Designing a minibinder against a TfoX N-terminal domain

The binder covers a patch of strands and loops on a TfoX N-terminal domain-containing protein from a Cytophagales bacterium. The surface mixes nonpolar side chains with threonines and several lysines.

Target sequence: MTSPSEVLASIAEQQPDVYKLGKTFGNPCLKLVSTNKVPVMAREASIVLKLPQETINMLLKEEGNRMYIPMTGKPMKEWLEVPDTYAHRWEALIGEATAFIQTS

Starting binder, 74 residues: MNKEEIREALKSLSRADLEAIAEELSGDPAVKRIMIFYIEMDMDPDEFLALLEALPDPEAVERFYRIIFRYRNR

Computed backbone of the complex, before any changes:
Amino acid sequence: MTSPSEVLASIAEQQPDVYKLGKTFGNPCLKLVSTNKVPVMAREASIVLKLPQETINMLLKEEGNRMYIPMTGKPMKEWLEVPDTYAHRWEALIGEATAFIQTS
Amino acid sequence: MNKEEIREALKSLSRADLEAIAEELSGDPAVKRIMIFYIEMDMDPDEFLALLEALPDPEAVERFYRIIFRYRNR
């Protein structure tokens, strides 16, 4: 199974005009070429994406999805962690996250 | 220095100002990492301040606040 970081690397390779591969807070991530902002970062067995709250609320109904919690122990608004059990949906979610941060 | 003033200072600074501040923080690498995270993740200022206050080095956080206000007061 392809790891989360390998999925991000593949997307950056396929769409080099939109994304560049990078790191944020020690995590592999995609950065938008246009703004240098991060729509998604990779963890060992999951990705963490910036999404609209409506989308997050819907996805939280599915087992395993959860709010991203950094070292503070408090969830970050608009950041959802999606485990690799849903890896087949990651590319579509990354596109949604990208559209979201481009309109923000 | 109170949190409301820091929050307002952060909101008033451009991305270019924030990046310049991050470059000044090479001597406080834990603060610099959190500052870069704030910029790149477009983080809520209150969530950012919570990350900073979780650091075990209050002097580094205070040095950061002084830099923030120096940029705001230019």

The binder's third helix lies against target F25, V38, M41 and W79, while the following loop and fourth helix meet target K37, K50 and the stretch from M71 to K77. All structures and effects on binding here are computational predictions, not measured results. Each trial makes one or more swaps in the current lead, the best design up to that point, and is compared with it.

Trial 1 makes the swap M41K in the binder's third helix, where the methionine packs against target V38, M41 and W79 and its backbone hydrogen bonds to target K50. The modelled interaction gets weaker, and the starting design stays the current lead. The variant has no reliable placement on the target, probably because a charge is costly among these nonpolar side chains.

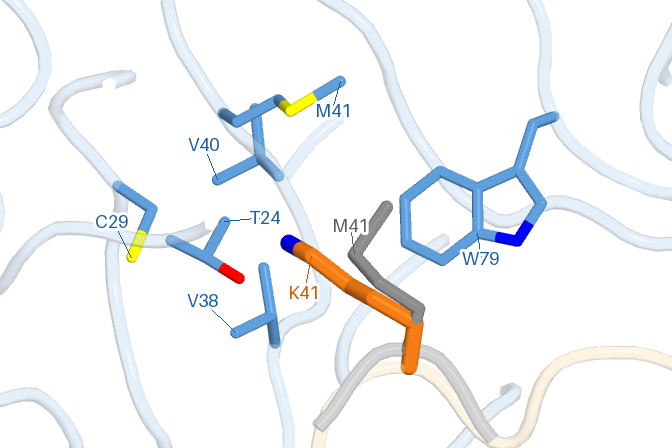
M41K laid onto the earlier pose near target V38, M41 and W79, with the old side chain gray, the new one orange and target residues blue. The close-ups each come from a single predicted structure, whose polar contacts are dashed; the description keeps to bonds found in a majority of the models.

Trial 2 is D44W, replacing a binder loop aspartate that forms a salt bridge with target K77. Predicted affinity increases greatly, and this design becomes the current lead. The tryptophan rests against target K77 and E78 and hydrogen bonds to E78. Its broad ring probably gains by covering the nonpolar stems of these charged residues. Target K50 meanwhile loses its salt bridge with binder D42 and its hydrogen bond to the backbone of binder M41.

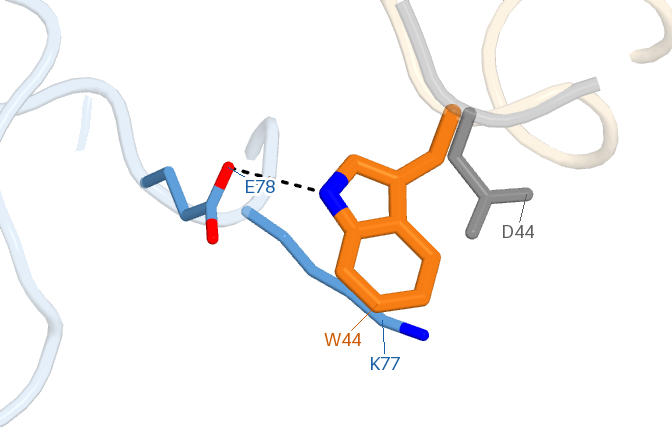
D44W beside target K77 and E78.

Trial 3 combines D42Y and E47F. Binder D42 forms a salt bridge with target K37 and a backbone hydrogen bond with K50, while binder E47 lies against target M76 and K77 and hydrogen bonds to the K77 backbone. The modelled interaction gets much weaker, and no dependable pose emerges. Losing two acids beside lysines is a plausible cause, though the swaps cannot be judged separately.

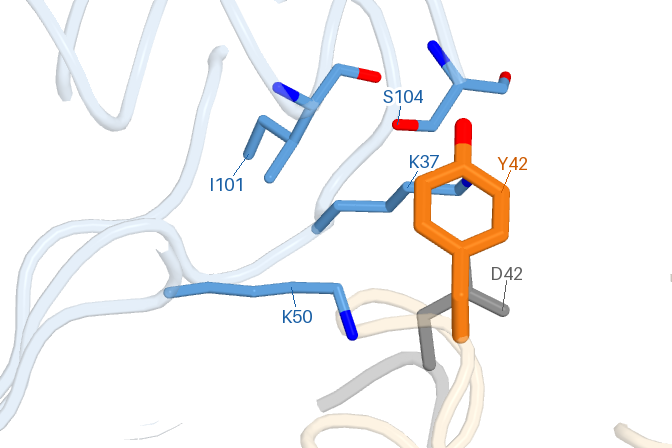
D42Y laid onto the earlier pose, near target K37 and K50.

In trial 4, L51H replaces a leucine of the binder's fourth helix that touches target T72. Predicted affinity decreases. The histidine reaches target P70, T72 and K74 and hydrogen bonds to T72, but binder R15 and R33 lose their hydrogen bonds to the backbone of target T35 and F25. The new local contacts may come at the price of a poorer fit elsewhere.

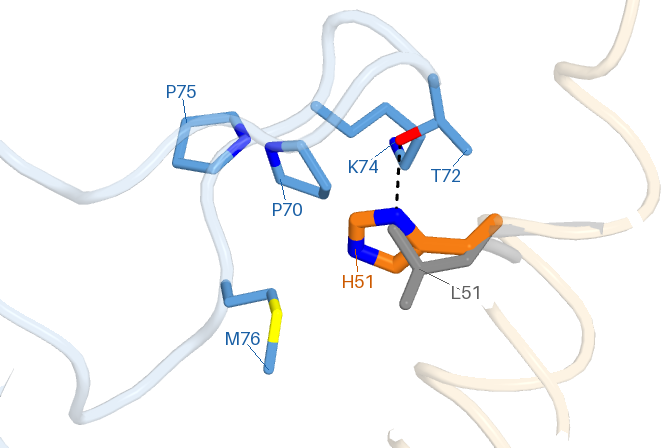
L51H with target P70, T72 and K74, the old binder laid onto the new pose.

Trial 5 tests E40S. This glutamate in the binder's third helix hydrogen bonds to target T24, forms a salt bridge with K31 and makes a backbone-to-backbone hydrogen bond with V38. The result is a large decrease in predicted affinity, with the binder's position left uncertain. Serine is uncharged and probably too short to bridge T24 and K31.

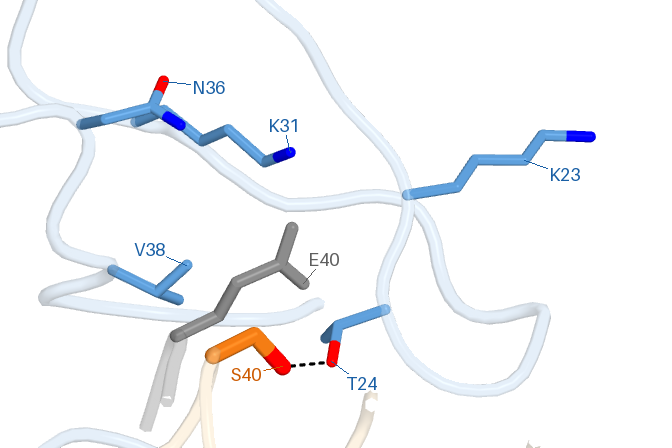
E40S with target T24, K31 and V38.

Trial 6 pairs D42E with M43V in the binder's loop, where D42 engages target K37 and K50 and M43 rests on target M76. The modelled interaction gets weaker. Both new residues keep those partners, and the salt bridge to K37 survives. However, binder E40 trades its hydrogen bond to target T24 for one to N36, and binder R33 loses its bond to the target F25 backbone. Either swap could be nudging the neighboring helix out of place.

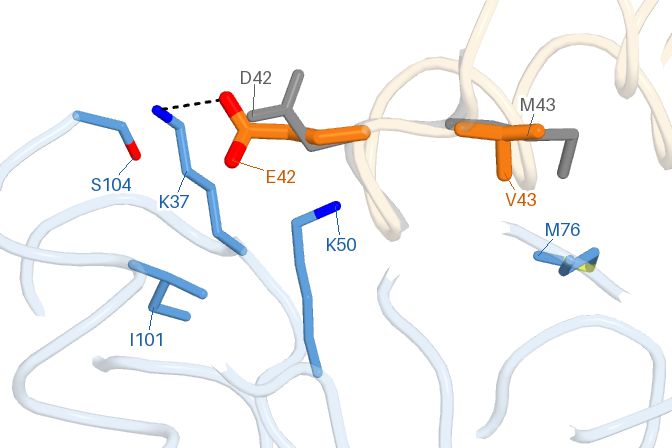
D42E and M43V near target K37, K50 and M76.

Trial 7, E40Y, puts an aromatic ring in place of the binder glutamate that links target T24, K31 and V38. Predicted affinity decreases sharply, and the model cannot settle on a pose. Tyrosine can hydrogen bond, but it offers K31 no negative charge and may be too bulky here.

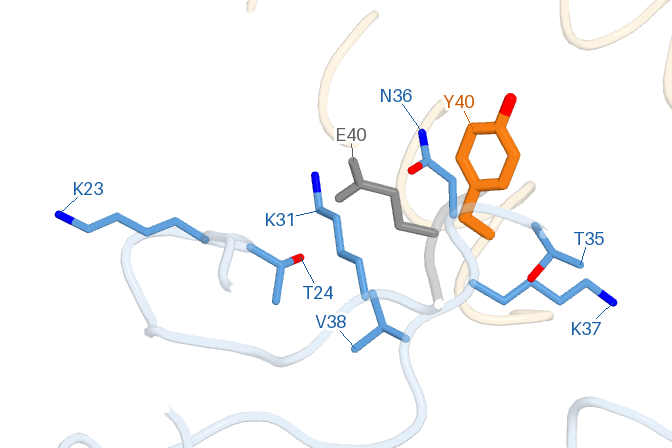
E40Y among target T24, K31 and V38.

Trial 8 makes the swaps R33F and M41F together. Binder R33 lies against target F25 and hydrogen bonds to its backbone, and binder M41 contacts target V38, M41 and W79. The modelled interaction becomes far weaker, with no trustworthy placement. Rigid rings may fit poorly where flexible chains sat, but either swap could be responsible.

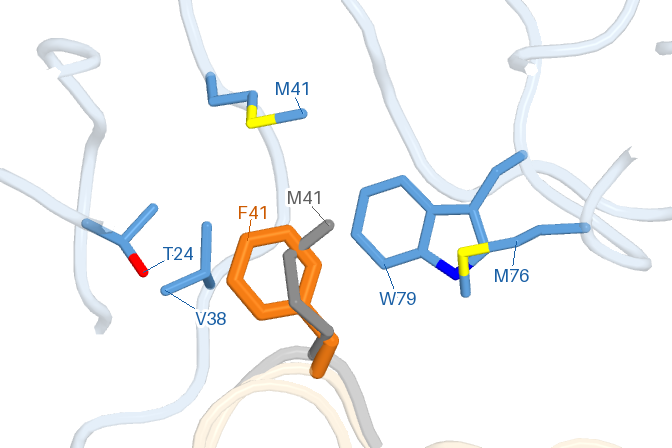
M41F near target V38, M41 and W79.

Trial 9 is D42A, which trims the binder aspartate that pairs with target K37 and bonds through its backbone to K50. There is a large decrease in predicted affinity. Alanine keeps the backbone hydrogen bond but loses the salt bridge, which suggests that the negative charge matters beside these lysines.

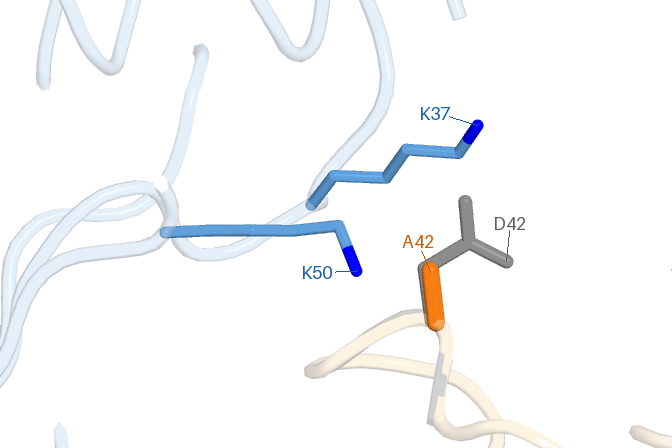
D42A with target K37 and K50.

In trial 10, M41L replaces the binder methionine nestled against target V38, M41 and W79. The modelled interaction gets stronger, and L41 joins W44 in the current lead. Leucine packs against V38 and W79, and the backbone hydrogen bond to target K50 returns, although contact with target M41 drops out. A compact, less flexible nonpolar side chain probably seats the end of the helix better.

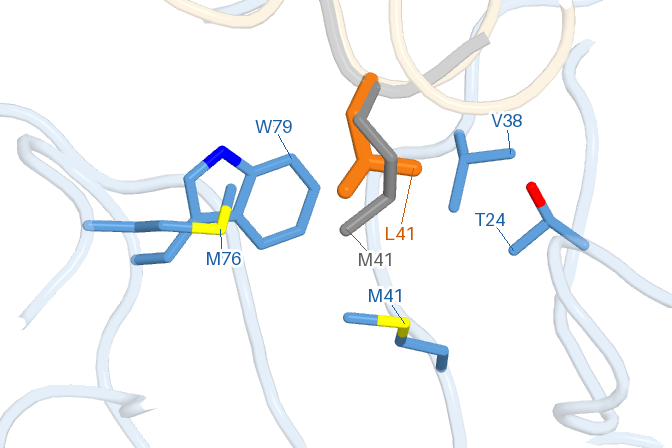
M41L with target V38, M41 and W79.

Trial 11 combines E40K and W44R. Binder E40 ties together target T24, K31 and V38, while binder W44 lies on target K77 and hydrogen bonds to E78. Predicted affinity decreases steeply. The binder adopts a different pose, with its K40 paired with target E96 and its R44 against target H88. The lysine-rich site may repel the added positive charges, though neither swap is isolated.

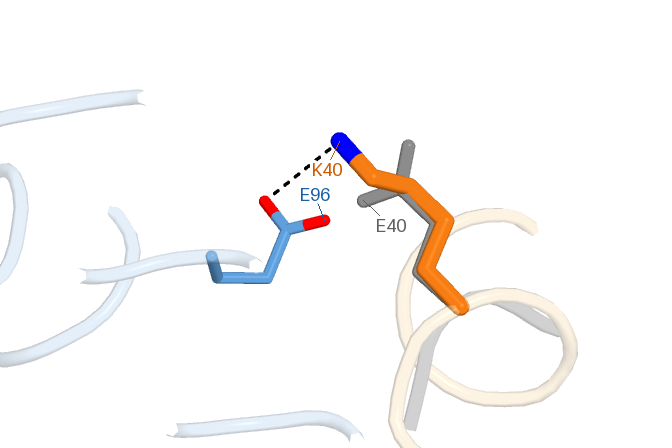
E40K with target E96, the old binder laid onto the new pose.

Trial 12, E40Q, turns the binder acid that contacts target T24, K31 and V38 into an amide of similar size. The modelled interaction gets much weaker. Glutamine keeps the hydrogen bonds to T24 and the V38 backbone, and binder L51 gains contact with target P70, but the salt bridge to K31 is gone. With shape nearly unchanged, charge is the likeliest explanation.

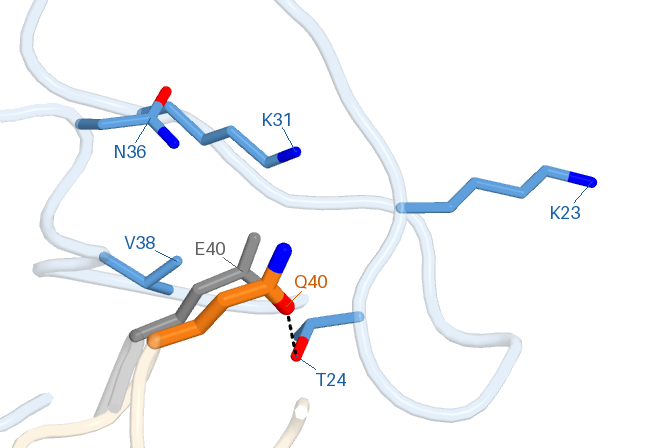
E40Q with target T24, K31 and V38.

Trial 13 tests R33Y, at the binder arginine that leans on target F25 and hydrogen bonds to its backbone. Predicted affinity decreases greatly, and the pose becomes unreliable. A long, flexible chain may suit this spot better than a stiff ring, which would also fit the earlier pair containing R33F.

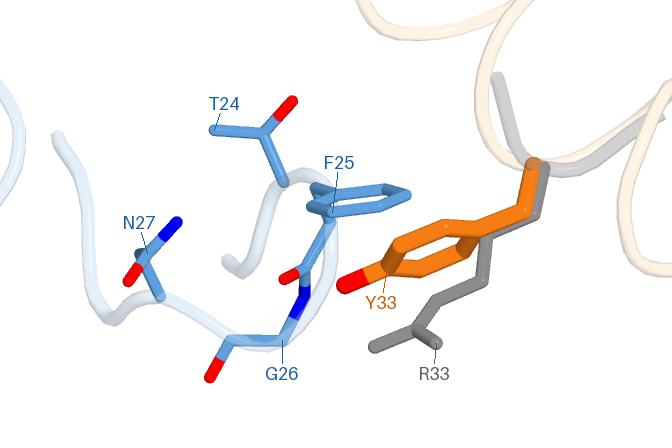
R33Y laid onto the earlier pose, near target T24, F25, G26 and N27.

Trial 14 is W44N, replacing the binder tryptophan that covers target K77 and hydrogen bonds to E78. The modelled interaction is far weaker, and no convincing pose is found. Asparagine has neither the broad face of tryptophan nor the charge of the original aspartate, so it probably has little hold on K77.

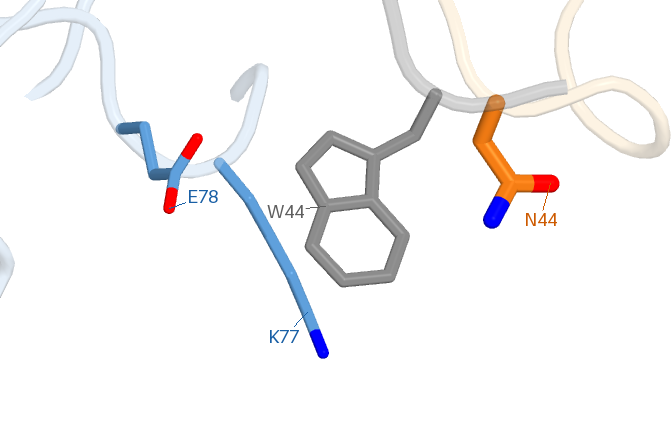
W44N beside target K77 and E78.

Trial 15 joins F37S to E40Q. Binder F37 packs against target T24, F25 and M41, next to the glutamate that engages target T24, K31 and V38. Predicted affinity decreases. Serine touches only F25, and glutamine hydrogen bonds to K31 and the V38 backbone. Target F25 leaves binder R33 and I34 and meets L41 and L51, suggesting a rearrangement around the missing ring. The contacts do not explain why the loss is milder than with E40Q alone.

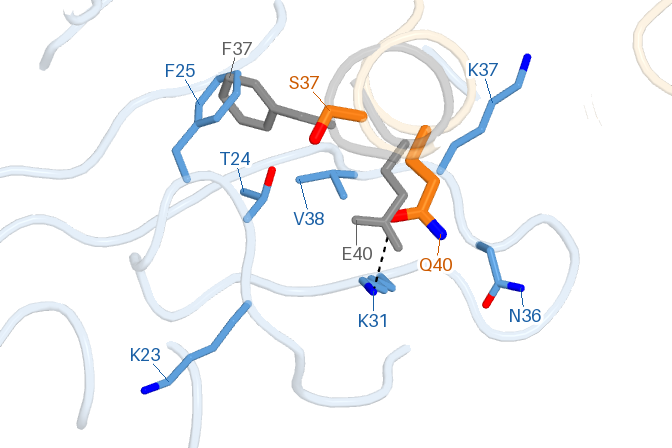
F37S and E40Q with target T24, F25, K31 and V38.

In trial 16, L41N replaces the binder leucine that sits against target V38 and W79 and bonds through its backbone to K50. The modelled interaction gets much weaker, leaving the placement in doubt. Asparagine is close to leucine in size, so its polarity is the probable fault in this nonpolar pocket.

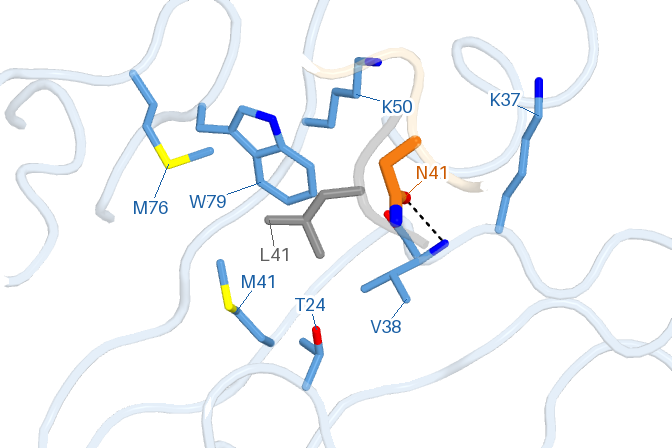
L41N near target V38, K50 and W79.

Trial 17, E40R, reverses the charge of the binder glutamate that contacts target T24, K31 and V38. A large decrease in predicted affinity follows, without a dependable pose. Arginine would likely repel K31, and like every other replacement tried here it lacks the negative charge.

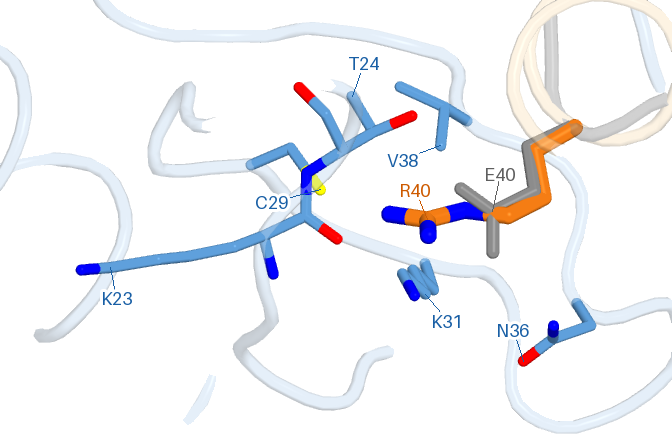
E40R laid onto the earlier pose, near target T24, K31 and V38.

Trial 18 tests F37L, at the binder ring that rests on target T24, F25 and M41. The modelled interaction gets weaker. Leucine keeps only the F25 contact, and binder R33 and I34 again lose touch with that residue while binder L41 picks it up. The resemblance to the serine variant suggests that this position needs the size and flat shape of the ring as well as its nonpolar character.

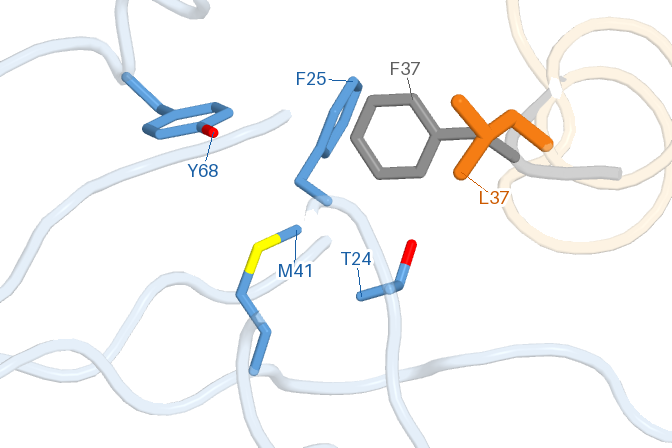
F37L with target T24, F25 and M41.

Trial 19 combines A30M and A54L, in the binder's third and fourth helices, where neither alanine has a steady contact with the target. Predicted affinity increases, and both swaps enter the current lead. The leucine packs against target M71 and T72, while the methionine only grazes target F25. Binder L41 gains contact with target T24, and binder R33 loses its hydrogen bond to the F25 backbone. Added nonpolar contact at the rim probably helps, but neither swap is tested alone.

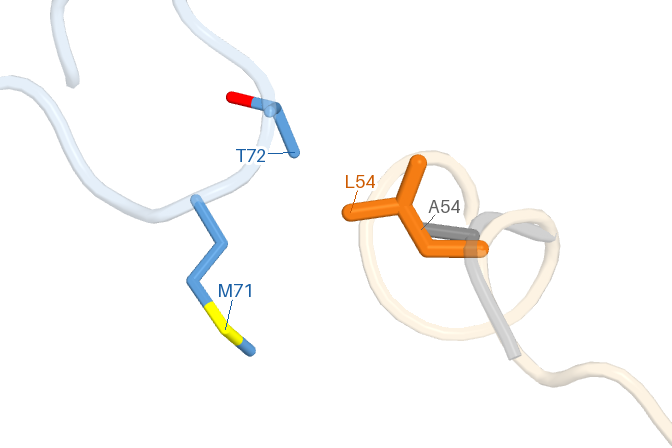
A54L with target M71 and T72.

The best design overall carries A30M, M41L, D44W and A54L. Its predicted affinity is far higher than that of the starting binder, and its interface is modelled with confidence.

Final sequence: MNKEEIREALKSLSRADLEAIAEELSGDPMVKRIMIFYIELDMWPDEFLALLELLPDPEAVERFYRIIFRYRNR

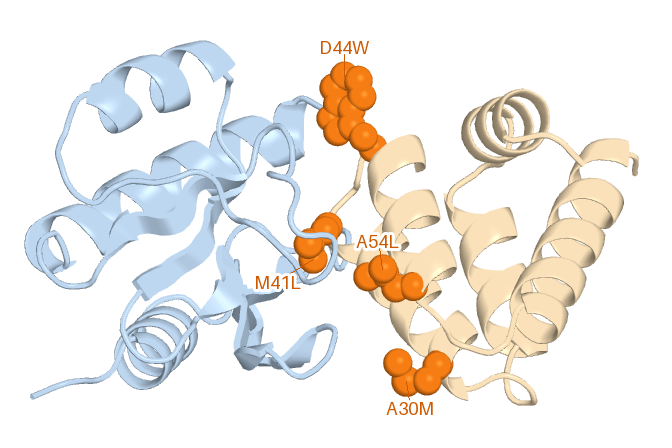
The final complex, with the target pale blue, the binder pale orange and side chains that differ from the start shown as orange spheres.

For this target, the predictions favor a nonpolar center flanked by well-placed acids. At the center, binder position 37 does best with phenylalanine against target T24, F25 and M41, and position 41 with leucine against target V38 and W79. Beside them, glutamate at binder position 40 pairs with target K31, and aspartate at 42 pairs with target K37. At the edges, the model prefers tryptophan at binder position 44 over target K77 and E78, arginine at 33 against target F25, and leucine at 51 against target T72. Leucine at 54, reaching target M71 and T72, is favored in combination with methionine at 30.

The predictions argue against removing the negative charge at binder position 40 or 42, putting a polar or charged side chain at 41, shrinking 37, or placing a ring at 33 or a small neutral residue at 44. They also caution against trusting a new local contact when it comes with losses elsewhere in the interface.